Biochemist: The target is a DUF86 domain-containing protein from Pseudomonadota: MSAPRLPDYLEHMAQAASDACTFVDGLDKAAFLSDRRTQQAVVMSLIILGEAATKVMDAHPDFAQAHSAVPWRGMRGMRNRIAHGYFDINLDVVWDTVQIALPELLRQLPVLCRAVQIGSGQDDLPGAASG

The starting binder is a nanobody: QVQLVESGGGLVQAGGSLRLSCAASGRTSSIYAMGWFRQAPGKEREFVAAILKRPGSTYYADSVKGRFTISRDNAKNTVYLQMNSLKPEDTAVYYCAAANNYWLLDAAEAYDYWGQGTQVTVSS

Folding the sequences together gives this model.
């Protein structure tokens, strides 16, 4: 079995966050709150995001710790909450997550992707890998 | 580091009112949200209310909507929970919490800092 790939998880996070933002593009909050199809699409994107973030936390805990400004626990908690308490989902909180938290995450992810490329695929210094 | 201190708990008869306060101190500039949770003996901790620092949006559990109001005094770094029309089922330890993110404001996992709790008891 191939080892979990950190770049793949980060790409899944970026795609899910971007999708959720796209799905609400052009809507105001009132429109979102009355649009069940869009609500379900956004909720699914948040589940995917939380699953990918959980895999980073589980398989690459040192990486998650090194980038603690990213809300890893919050994203895992979102997946867990949706899976456990689907009927209790607070759509006002979902709306604000998409409007406030996801754009911030999307600004953070390119930095993480660069860190992965430098640390995993481009280590050619003799002393850097011998730690 | 952020420290949270709750006050205002106590014993009140059903139908009465209480106002809880939570003063935040320390590195408070990084706090984006504050909220209240409660836990009755033998039950899971449950969300009560939350407020964002900016733009000031508020969120409530369905069980308290219309009865509880969360508010914030940014100058004092203090959050209040005005609890009106109290019922025996509101009896619990109430915890203040603060988060340095906007995620999952209705879930305890999102909150980075917690107070020690204040007891609210509503007698019938």

Where does it sit?

Structural biologist: All structures and effects on binding here are computed, not measured. Numbering runs sequentially along each chain, without an antibody scheme. The site is mostly helical and is met mainly by CDR3. Binder W103 lies among target L49, P71, G74, M75, T97, A101 and L102, while binder D106 and D112 form salt bridges with target R81 and R73, respectively. From CDR2, Y59 rests against target D92, V93 and D96.

Biochemist: Each trial is compared with the parent, the best design so far. What does N to K at position 101 do?

Structural biologist: The predicted effect is strongly positive, and this becomes the parent. Binder N101 touches only target P71, whereas lysine lies along A69, V70 and P71, so its longer chain probably covers that loop better. Nearby, binder Y102 gains target D96, and binder L104 trades target G77 for V93 and V94.

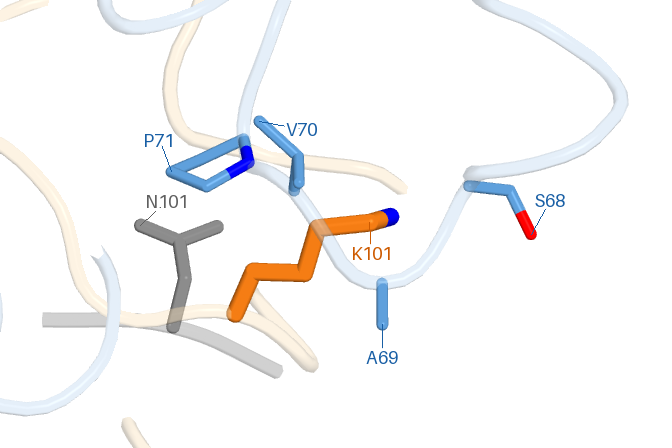
N to K at position 101 beside target S68, A69, V70 and P71, with the old side chain gray, the new one orange and target residues blue. Only one of the repeated predictions is pictured each time, with dashes for its possible hydrogen bonds; a bond that most other predictions lack is treated as absent in the text.

Biochemist: What about L to I at position 104 with D to W at position 112?

Structural biologist: That ranks far worse, so the parent stays. Binder L104 nestles against target M78, V93, V94 and T97, with a backbone hydrogen bond to T97, but isoleucine holds no steady contact. Tryptophan still touches target R73 but cannot keep the salt bridge. Either branching near the backbone or the lost charge could be responsible.

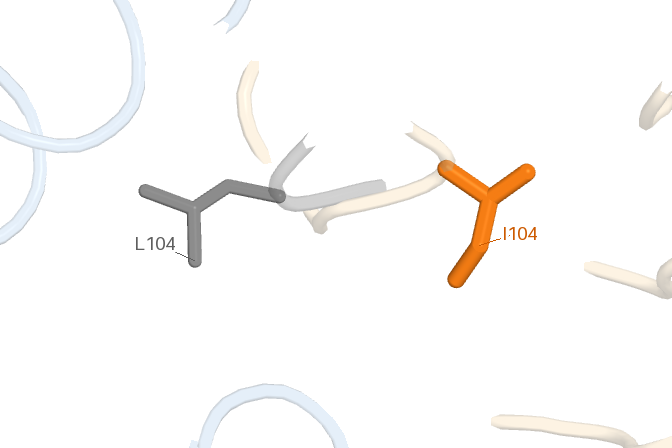
L to I at position 104, with the old binder laid onto the new pose and no target residue close enough to draw.

Biochemist: And W to F at position 103 with A to S at position 110?

Structural biologist: It ranks better, and both replacements carry forward. Phenylalanine occupies the same largely nonpolar pocket, though it gives up target L46, L102 and a hydrogen bond to the G74 backbone. Binder position 110 only grazes target G74 either way, while binder E109 gains a hydrogen bond to target N80. These contacts don't clearly explain the improvement.

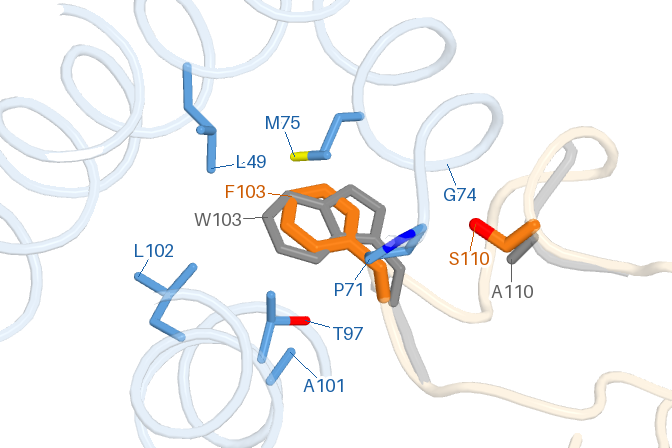
W to F at position 103 and A to S at position 110, with target L49, P71, G74, M75 and T97.

Biochemist: How does D to V at position 106 fare with E to L at position 109?

Structural biologist: The predicted effect is strongly negative, and neither is kept. In the parent, D106 pairs with target R81, while E109 forms a salt bridge with target R76 and hydrogen bonds with N80 and the G77 backbone. The variant cannot be placed reliably, plausibly because nonpolar side chains leave those arginines without partners.

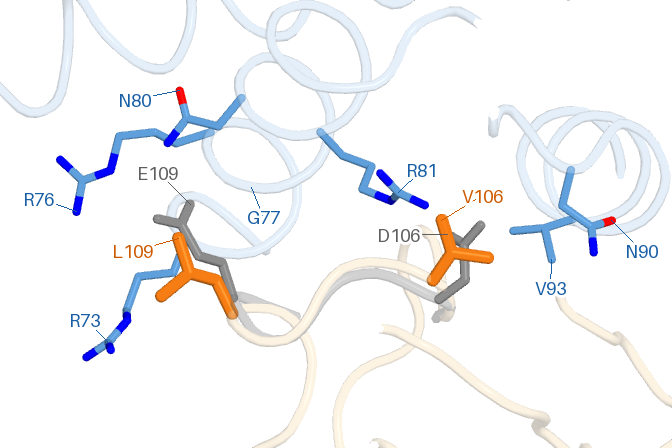
D to V at position 106 and E to L at position 109, with target R76, G77, N80 and R81.

Biochemist: Suppose it is D to T at position 106 and E to M at position 109?

Structural biologist: This also ranks far worse and is dropped, with no dependable pose. Threonine can hydrogen bond and methionine is long and flexible, but neither offers a negative charge to target R81 or R76. That suggests at least one of the binder's acids matters, without saying which.

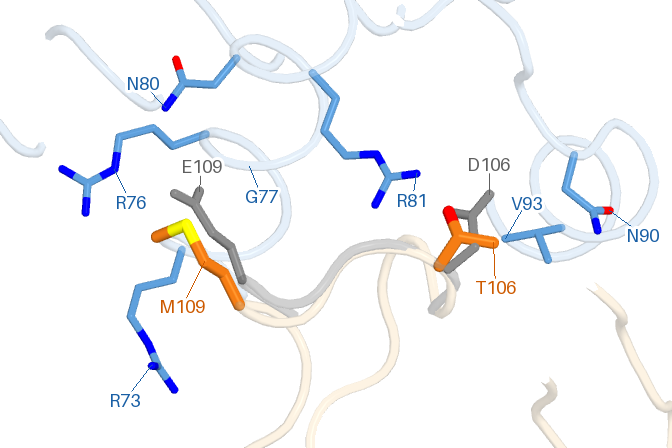
D to T at position 106 and E to M at position 109, with target R76, G77, N80 and R81.

Biochemist: What comes of E to D at position 109 with Y to T at position 111?

Structural biologist: A far worse ranking, so the parent stands. Aspartate stays against target R73 and G77 but loses glutamate's links to R76 and N80. Binder Y111 makes a backbone hydrogen bond to target R73, which threonine hardly reaches, although D109 now makes one. Charge alone may be insufficient without reach, but losing the tyrosine could matter as much.

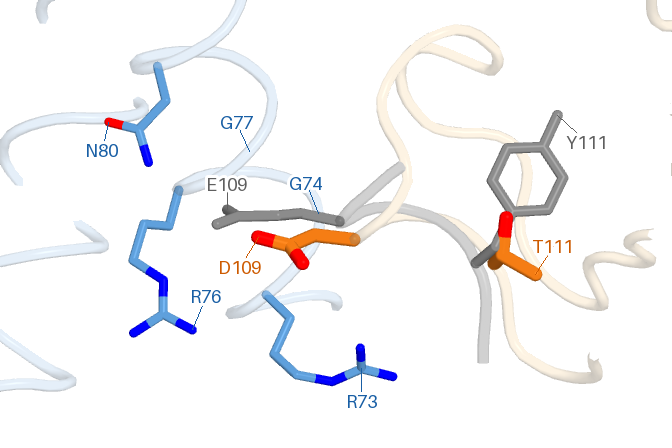
E to D at position 109 and Y to T at position 111, with target R73, R76, G77 and N80.

Biochemist: And L to M at position 105 with A to T at position 107?

Structural biologist: The predicted effect is positive, and both join the parent. Binder position 105 just brushes target V93 before and after. Binder A107 scarcely meets target R81, whereas threonine hydrogen bonds to it and rests on G77. Binder L104 also regains target V93. A small hydroxyl side chain seems suited to this polar patch, though the replacements aren't tested separately.

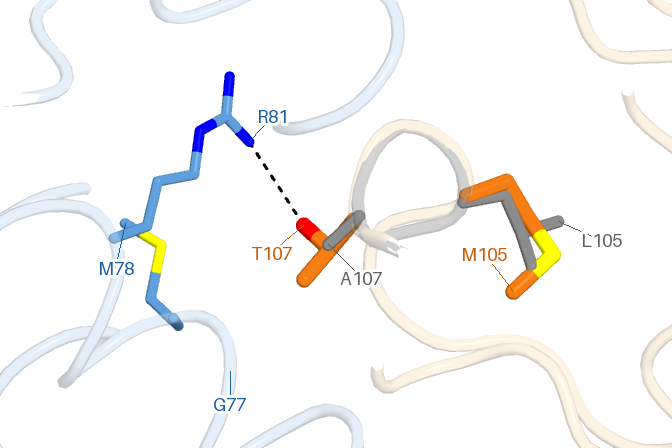
L to M at position 105 and A to T at position 107, with target G77, M78 and R81.

Biochemist: What happens with K to W at position 101 and F to V at position 103?

Structural biologist: The pair ranks far worse and is discarded. The pose shifts, with tryptophan leaving target A69 and V70 for G74, M75 and A101 while keeping P71. Valine touches only target M78 and T97, and binder L104 loses its hold on T97. Perhaps valine underfills the pocket and the bulky tryptophan moves toward the vacancy.

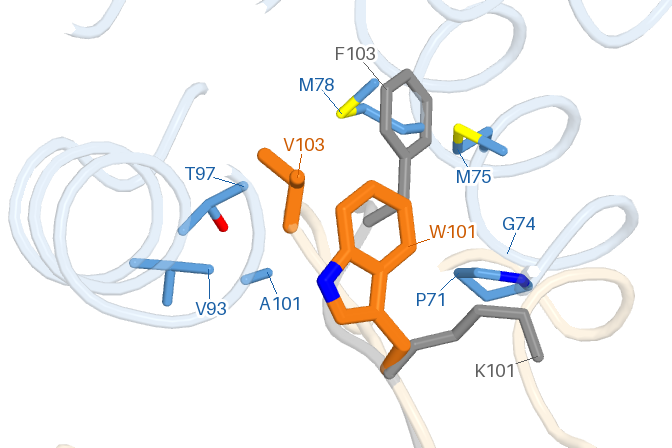
K to W at position 101 and F to V at position 103 near target P71, G74, M75, M78 and T97, with the old binder laid onto the new pose.

Biochemist: And F to K at position 103 alone?

Structural biologist: Its predicted effect is strongly negative, so phenylalanine stays. The ring sits against target L49, P71, G74, M75 and T97, while the lysine variant finds no convincing placement. The likely cost is putting a charge in a mostly nonpolar pocket.

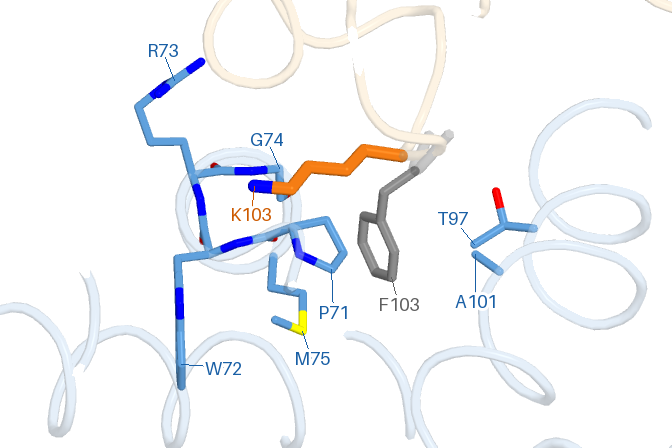
F to K at position 103, laid onto the parent's pose, near target P71, G74, M75 and T97.

Biochemist: How about Y to R at position 59 with F to Y at position 103?

Structural biologist: That ranks worse and isn't retained. Arginine keeps target D92 and V93 and turns the hydrogen bond with D96 into a salt bridge, but approaches the similarly charged target K29. Binder Y103 meets the same residues as phenylalanine. Repulsion or a buried hydroxyl could each explain the decline.

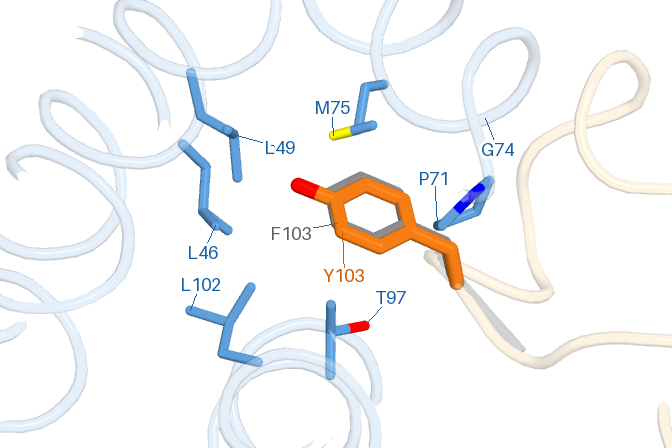
F to Y at position 103, among target L49, P71, G74, M75 and T97.

Biochemist: What of Y to N at position 59 with Y to D at position 111?

Structural biologist: The predicted effect is strongly negative, leaving the parent unchanged. Binder Y59 covers target D92, V93 and D96, while binder Y111 now only skims target R73. The variant's pose is too uncertain to read. It may miss the broad ring at 59, or Y111 may help shape CDR3.

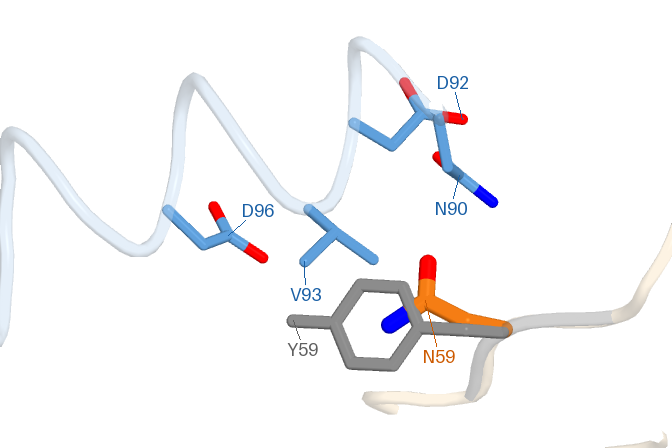
Y to N at position 59, laid onto the parent's pose, near target N90, D92, V93 and D96.

Biochemist: And F to W at position 103 with L to F at position 104?

Structural biologist: It ranks about the same, so the parent remains. Tryptophan adds target M78, A101, L102 and a hydrogen bond to the G74 backbone, and phenylalanine adds target R81, I82 and V94. However, binder K101 exchanges its packing along the target loop for a hydrogen bond to the A69 backbone. Gains and losses may cancel.

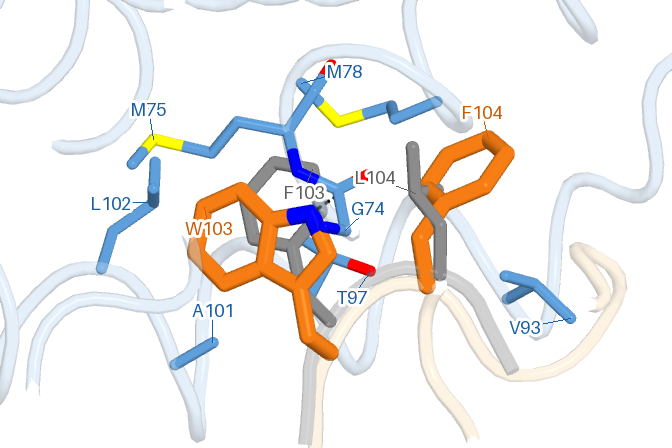
F to W at position 103 and L to F at position 104, with target G74, M75, M78, V93 and T97.

Biochemist: What does S to T at position 57 do with S to A at position 110?

Structural biologist: The predicted effect is essentially neutral, and neither is adopted. Before and after, binder position 57 hardly touches target D96, and position 110 hardly touches target G74. Both seem peripheral enough to tolerate small changes.

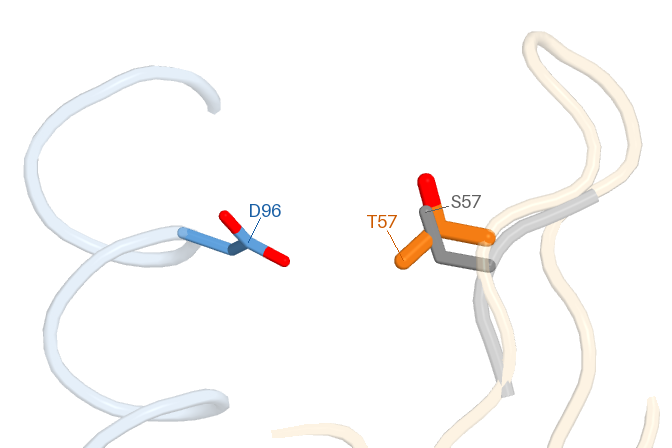
S to T at position 57, beside target D96.

Biochemist: And K to E at position 101 with D to Q at position 112?

Structural biologist: This ranks worse and is set aside. Glutamate keeps target P71 but loses A69 and V70. Glutamine forfeits the salt bridge to target R73 and makes no stable contact, and binder E109 loses R73 too. Poorer loop coverage and the missing charge pair may both contribute.

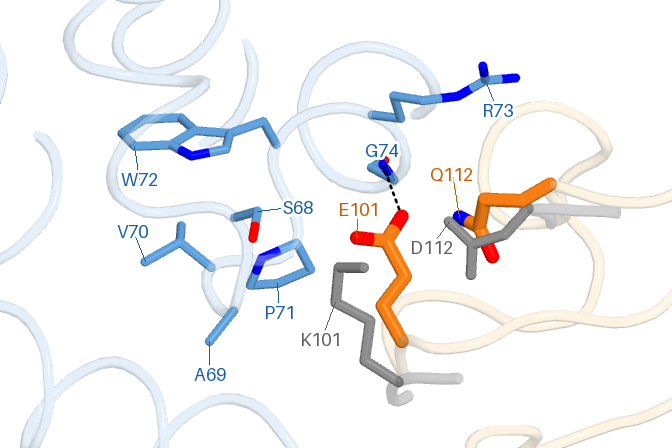
K to E at position 101 and D to Q at position 112, with target A69, V70, P71 and R73.

Biochemist: How does S to T at position 57 fare with L to M at position 104?

Structural biologist: It ranks better, and both are kept. Binder T57 remains at the fringe of target D96. Methionine preserves leucine's contacts with target M78, V93 and T97, including the backbone hydrogen bond, and adds V94. Binder D106 gains a hydrogen bond to the target N90 backbone. A flexible, unbranched chain may fit this surface more closely, though methionine isn't tested alone.

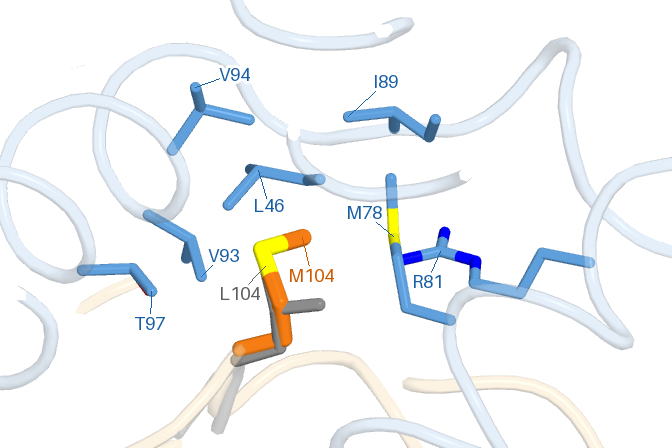
L to M at position 104, with target M78, V93, V94 and T97.

Biochemist: Which design ranks best overall?

Structural biologist: That one, which ranks far better than the start and has a confidently predicted interface. It carries T57, K101, F103, M104, M105, T107 and S110, and reads: QVQLVESGGGLVQAGGSLRLSCAASGRTSSIYAMGWFRQAPGKEREFVAAILKRPGTTYYADSVKGRFTISRDNAKNTVYLQMNSLKPEDTAVYYCAAANKYFMMDTAESYDYWGQGTQVTVSS

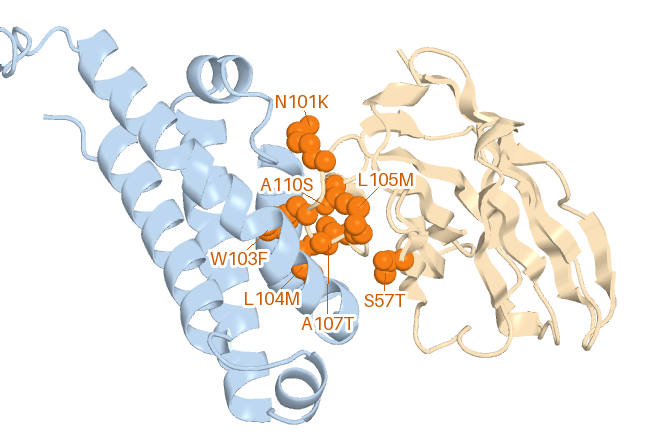
The whole final complex, with the target pale blue, the binder pale orange and side chains that differ from the start as orange spheres.

Biochemist: So what does this target want from a binder?

Structural biologist: The predictions favor a nonpolar center with polar edges. At the center, they favor phenylalanine or tryptophan at binder position 103, against target L49, P71 and M75, and methionine or leucine at 104, against target M78, V93 and T97. Enlarging both together brings no gain. On either side, they favor binder K101 along the target loop from A69 to P71, and binder Y59 over target D92, V93 and D96.

For the target's arginines, they favor binder D106 and T107 at R81, and D112 at R73. Binder E109 also seems worth keeping, although in the final model it only rests on target G77.

The clearest thing to avoid is lysine at 103. The predictions also disfavor designs that remove or shorten those acids, replace the tyrosines at 59 or 111, or put valine at 103 or isoleucine at 104, but those warnings come from paired replacements, so individual blame remains uncertain.